# Reading a nanobody interface, one side chain at a time

Our target is a BZIP domain-containing protein from Pseudomonadota, or possibly one domain of it: MTAVHLEDKDEILFRQIHPSFIQDGELSSQPFTPTSQAFAPTPKDEGYLSVDRSSMTSAGDSYRLFTSNGHASSAVYGVTVGEFCEQAIACIQAPIQASENQTANPAHALADYNPHKSGQQKNKAKRLKQRAIARGRLHP

Our starting binder is a nanobody of 116 residues: EVQLQASGGGLVQAGGSLRLSCAASRSISDLYEFGWYRQAPGKQRELVASISKFGDTYYPDSVKGRFAISRDNAENTVYLQMNSLKPEDTAVYYCNTFDRRGRQFWGQGTQVTVSS

Let's look at the site. On the target, it takes in strand residues I12 and F14, helical residues A59 to D61, R64 and R135, and several loops: the acidic stretch around D8 and D10, the run from S54 to S58, and the tail from G136 to P140. The nanobody meets it with all three CDR loops and some framework. Numbering is sequential along each chain, with no antibody scheme applied.

All the structures and binding effects here are computed, and only experiments could confirm them. Each mutant carries one swap and is compared with the baseline, the best design up to that point.

## 1. Y32F in CDR1

We begin with Y32F, and predicted affinity decreases sharply. The binder's Y32 rests against the target's S54, but with phenylalanine there the model finds no reliable pose. Only a hydroxyl has gone, which suggests that a purely nonpolar side chain sits poorly beside this serine-rich loop. We stay with the starting design.

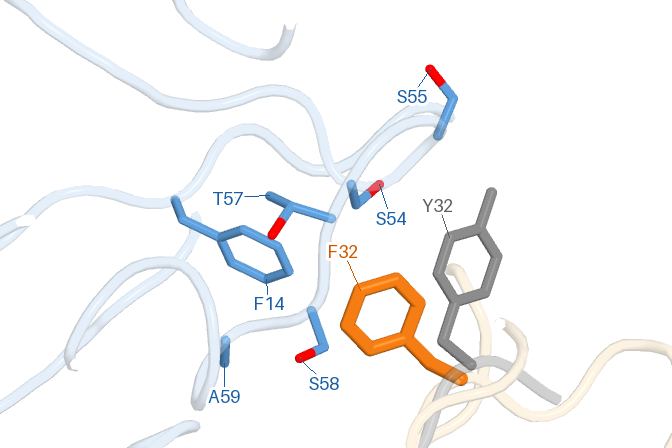
Y32F near the target's S54, S55 and S58, with the old side chain in gray, the new one in orange and target residues in blue. These views use one predicted model apiece and draw its polar contacts as dashes; the discussion ignores those that don't recur across predictions.

## 2. Y58S in CDR2

Next comes Y58S, which is strongly disfavored by the calculation. The binder's tyrosine lies against the target's R64 and H139, and the serine mutant cannot be placed with any certainty. An aromatic ring offers arginine and histidine a broad surface, which serine is probably too small to replace. We keep the tyrosine.

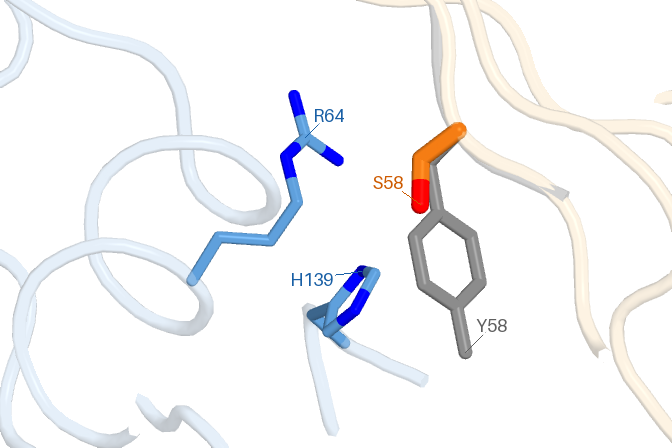
Y58S, overlaid on the baseline pose, with the target's R64 and H139.

## 3. E33K in CDR1

With E33K, the nanobody is much less likely to bind, by the model. Its E33 hydrogen-bonds to the backbone of the target's A59, while the lysine version has no convincing binding mode. A carboxylate can accept a hydrogen bond from a backbone NH and lysine's ammonium group cannot, a plausible reason for the loss. The baseline stands.

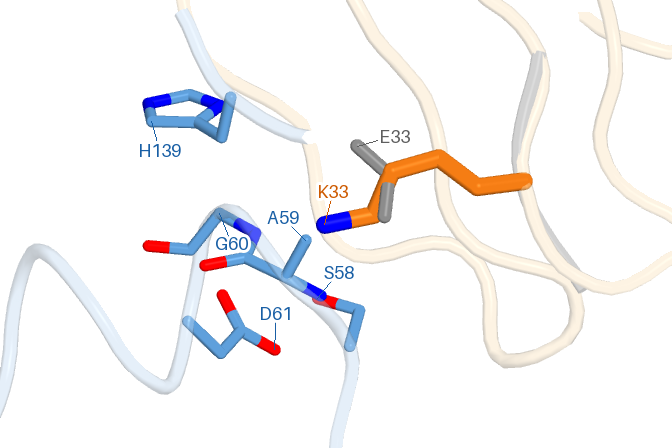
E33K, overlaid on the baseline pose, beside target residues S58 to D61 and H139.

## 4. F98Y in CDR3

Now take F98Y: predicted affinity is much higher. The binder's phenylalanine sits against the target's F14 and L138. Tyrosine keeps those contacts, reaches A59 and hydrogen-bonds to its backbone. The ring appears to serve the hydrophobic patch while the hydroxyl finds a polar partner at its edge.

The neighbors adjust too. The binder's E33 moves its backbone hydrogen bond from target A59 to G60, Y37 settles against target P140, and Q104 gains a bond to the backbone of target G136. The binder's T57 loses its backbone hydrogen bond to target R64. We carry F98Y forward as the new baseline.

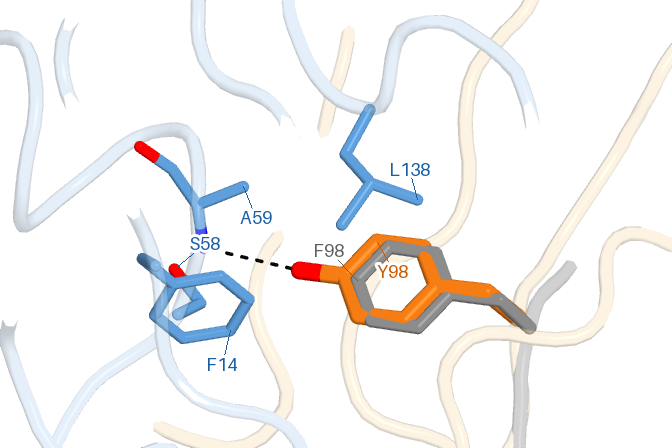
F98Y among the target's F14, S58, A59 and L138.

## 5. Q104S in CDR3

The swap Q104S is predicted to be severely damaging. Look at what the binder's glutamine does: it hydrogen-bonds to the target backbone at R135, G136 and R137, and leans on L138. With serine, no dependable pose emerges. Serine is polar too, but it presumably lacks the reach and the versatile amide needed to hold this stretch. Q104 stays.

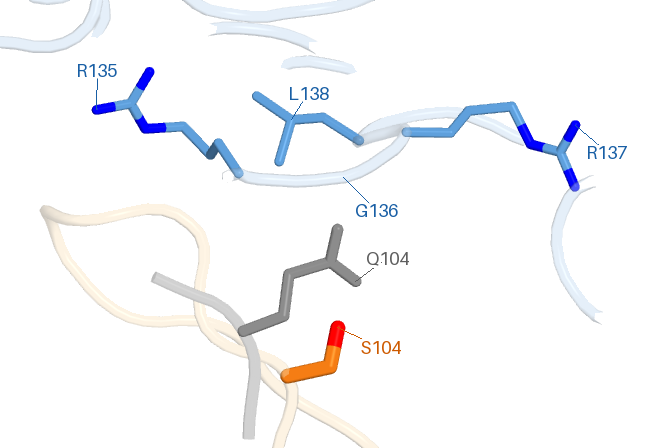
Q104S alongside target residues R135 to L138.

## 6. E33W in CDR1

We return to position 33 with E33W, and predicted affinity falls steeply. In the current baseline, the binder's glutamate touches the target's S58 and bonds to the backbone of G60. The tryptophan mutant fails to dock convincingly. Like lysine, tryptophan has no good side-chain acceptor, and its bulk may add crowding. We keep E33.

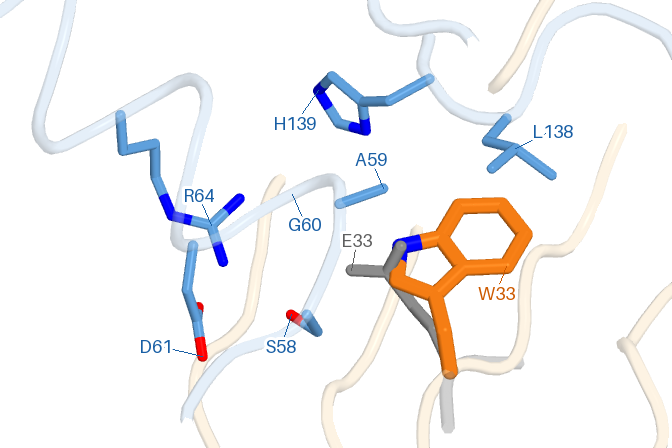
E33W, overlaid on the baseline pose, near the target's S58, A59, G60 and H139.

## 7. Y98E in CDR3

For Y98E, predicted affinity is far lower. The binder's tyrosine contacts the target's F14, A59 and L138 and hydrogen-bonds to the A59 backbone; glutamate leaves the model unsure where the nanobody sits. We have removed a ring and brought a charge toward hydrophobic side chains, so the benefit of polarity here seems to depend on keeping that ring. Y98 remains.

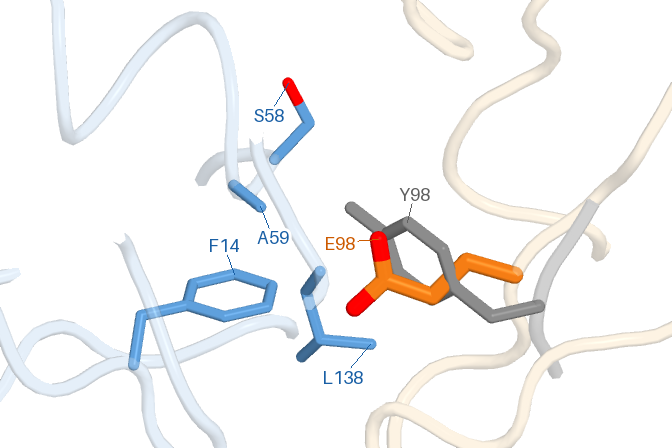
Y98E, overlaid on the baseline pose, with the target's F14, A59 and L138.

## 8. Y58D in CDR2

What about Y58D? Predicted affinity decreases, though less drastically than it did with serine. Like tyrosine, aspartate touches the target's R64, and it adds a salt bridge to it. The binder's Y32 also picks up a hydrogen bond to the backbone of target S54.

Notice that new polar bonds need not make a better design. The salt bridge may make up for part of the missing ring, but aspartate is costly to strip of water and covers little surface. The baseline keeps its tyrosine.

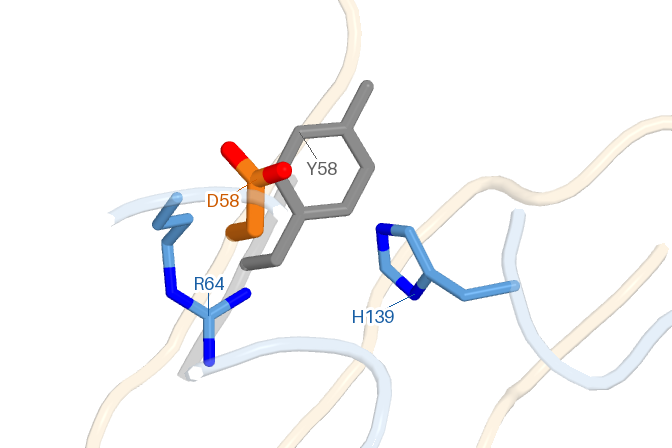
Y58D next to the target's R64 and H139.

## 9. R101V in CDR3

The R101V mutant is less likely to bind, by the model. Valine still touches the target's D10, and its backbone still hydrogen-bonds to target R135, but the arginine's salt bridge to D10 is gone. Next door, the binder's R100 loses its backbone hydrogen bond to target I12. The arginine probably both complements the acidic loop and helps position CDR3, and we retain it.

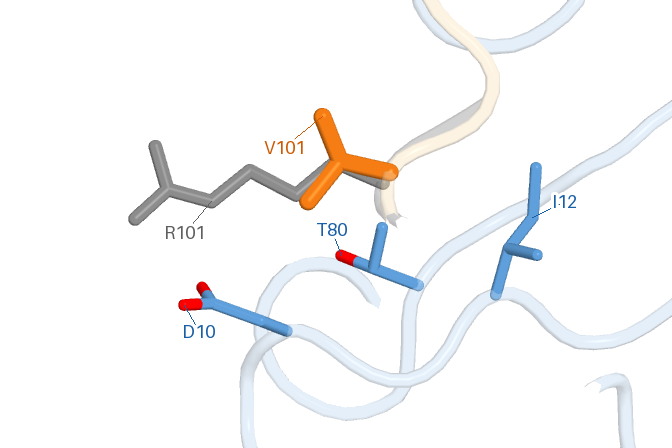
R101V with the target's D10, I12 and T80.

## 10. R100N in CDR3

One residue back, R100N is heavily disfavored by the calculation. The binder's R100 forms salt bridges with the target's D8 and D10, and pairs backbone to backbone with I12. With asparagine, the complex has no trustworthy arrangement. A short, neutral amide likely cannot stand in for a long, positive side chain among these aspartates. The baseline is unchanged.

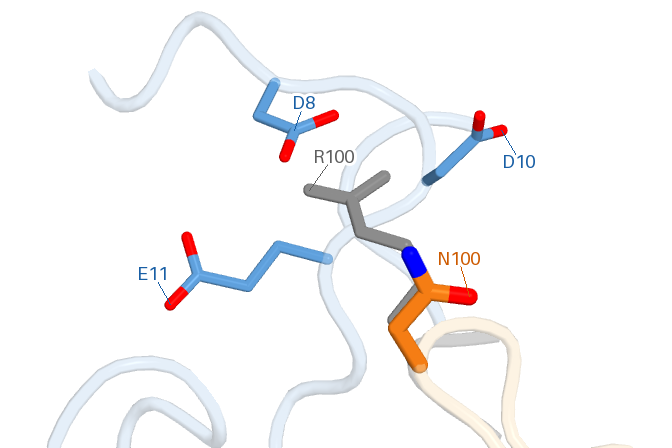
R100N facing the target's D8, D10 and E11.

## 11. G102E in CDR3

When we make G102E, predicted affinity drops a long way. The binder's glycine only grazes the target's I12, R135 and L138, yet the glutamate mutant yields no credible pose. Light contact does not guarantee spare room. A side chain may collide with the target, or the loop may need a backbone shape that glycine adopts most easily. We keep G102.

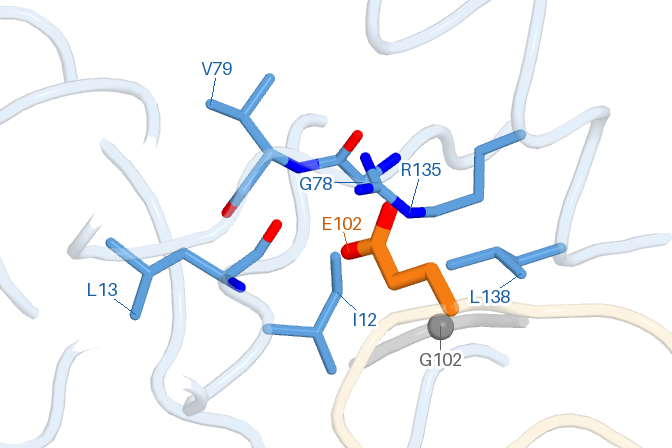
G102E, overlaid on the baseline pose, near the target's I12, R135 and L138.

## 12. R100H in CDR3

Our next swap, R100H, is predicted to be very damaging. This time we have a pose to inspect, and histidine merely brushes the target's D10, E11, I12 and S54. The salt bridges to D8 and D10 have vanished, along with the backbone bond to I12. Histidine is shorter than arginine and mostly uncharged at neutral pH, so, as with asparagine, the likely problem is lost charge and reach. R100 stays.

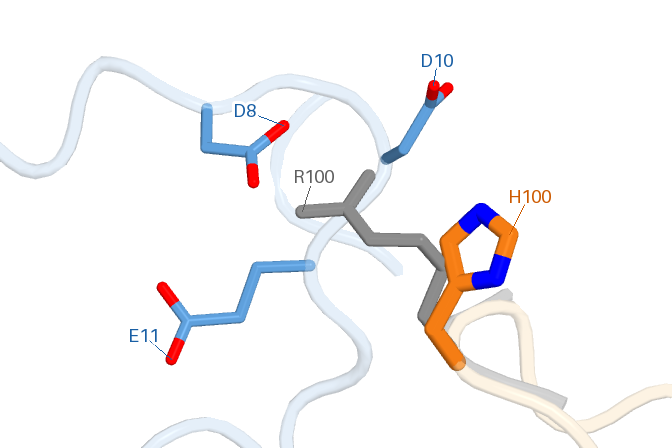
R100H beside the target's D8, D10 and E11.

## 13. L31F in CDR1

The swap L31F is predicted to be tolerated, with essentially no change. Neither leucine nor phenylalanine makes lasting contact with the target, so the ring apparently has nothing to work with. Elsewhere, the binder's Q104 loses its hydrogen bond to target G136, at no evident cost. Without a gain, we leave L31 in place.

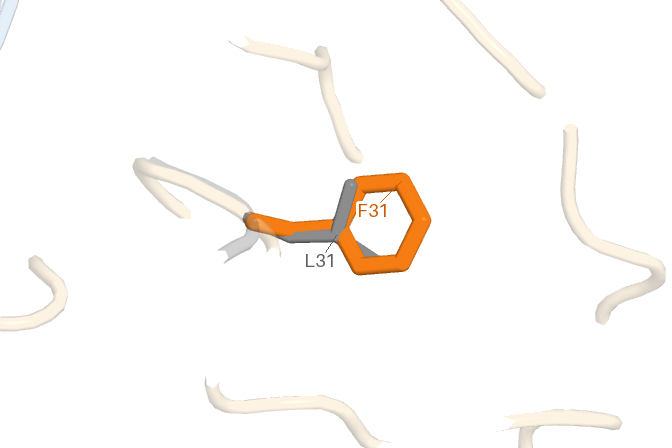
L31F, with no target residue close enough to be drawn.

## 14. D56N in CDR2

With D56N, predicted affinity increases. The binder's aspartate sits against the target's D61, putting negative charges side by side. Asparagine keeps the contact and hydrogen-bonds to D61. It is nearly the same size, so the natural reading is that a repulsion has become an attraction. The bond from binder Q104 to target G136 drops out here too, but the mutant still comes out ahead. D56N joins F98Y in the baseline.

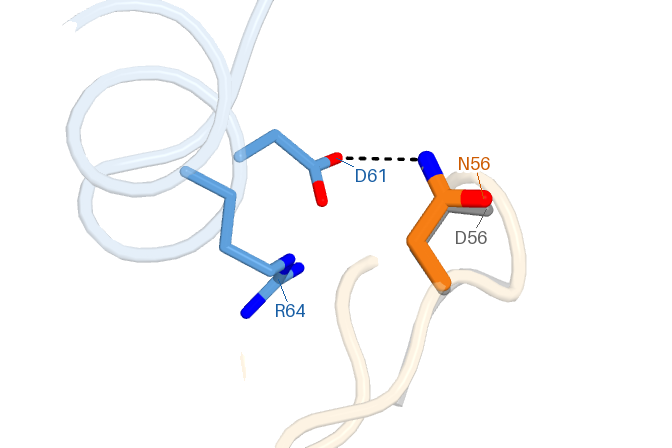
D56N with the target's D61 and R64.

## 15. G102Q in CDR3

Now consider G102Q, for which predicted affinity is much lower. Glycine's faint contacts with the target's I12, R135 and L138 again give way to an unresolved binding mode. Glutamine is neutral, so glutamate's charge is unlikely to be the whole story here. Limited space or loop geometry would account for both results. We hold on to glycine.

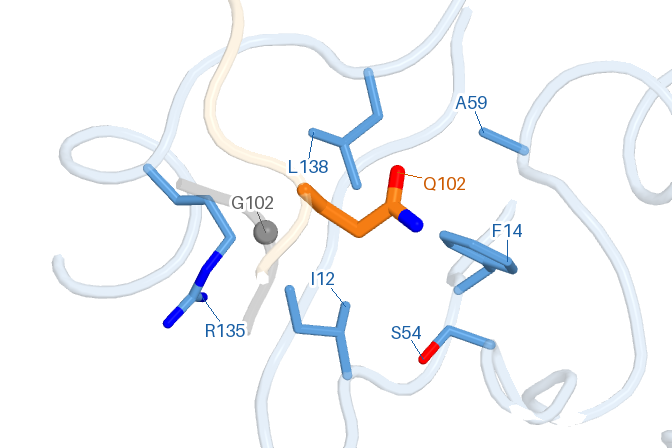
G102Q among the target's I12, F14, R135 and L138.

## 16. Y32Q in CDR1

Back in CDR1, Y32Q is favored by the calculation. Where the binder's tyrosine rests on the target's S54, glutamine only skims S54 and S58, so the contacts do not explain the gain. Recalling phenylalanine, we might infer that polarity matters more here than a ring, although that swap was made on an earlier baseline. We carry Y32Q forward.

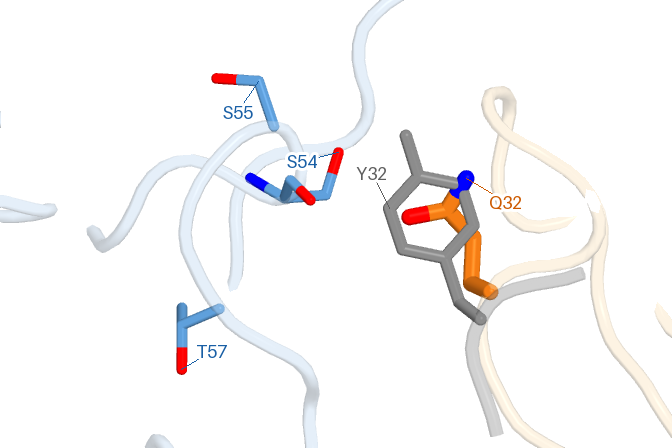
Y32Q near the target's S54, S55 and T57.

## What this target asks of a binder

The best design combines F98Y, D56N and Y32Q. Its predicted affinity is far higher than at the start, and the model is confident about its interface.

Here is its sequence: EVQLQASGGGLVQAGGSLRLSCAASRSISDLQEFGWYRQAPGKQRELVASISKFGNTYYPDSVKGRFAISRDNAENTVYLQMNSLKPEDTAVYYCNTYDRRGRQFWGQGTQVTVSS

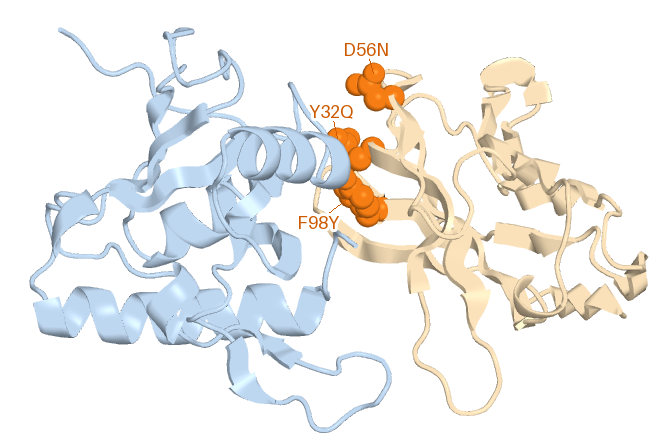
The whole final complex, with the target in pale blue, the binder in pale orange and the side chains changed by Y32Q, D56N and F98Y as orange spheres.

So what do the predictions favor? In CDR3, they favor tyrosine at 98, with its ring against the target's F14 and L138 and a hydrogen bond to the A59 backbone. They favor arginine at 100 and 101, facing the target's acidic D8 and D10, with 100 the more sensitive in the swaps we tried. They also favor glycine at 102, and glutamine at 104 to hold the target backbone from R135 to R137.

In CDR1 and CDR2, the calculation prefers glutamate at 33, bonding to the target's S58 and G60, asparagine at 56 beside target D61, and tyrosine at 58 against target R64 and H139. Glutamine is preferred at 32, for less certain reasons. The binder's F54 meets target M56 and T57, its Y37 and L47 meet P140, and its Q44 meets P31, but we have not tested those positions.

The predictions argue against losing the rings at 58 and 98, neutralizing the CDR3 arginines, shortening Q104 or adding bulk at 102. They also discourage phenylalanine at 32, lysine or tryptophan at 33, and a negative charge at 56.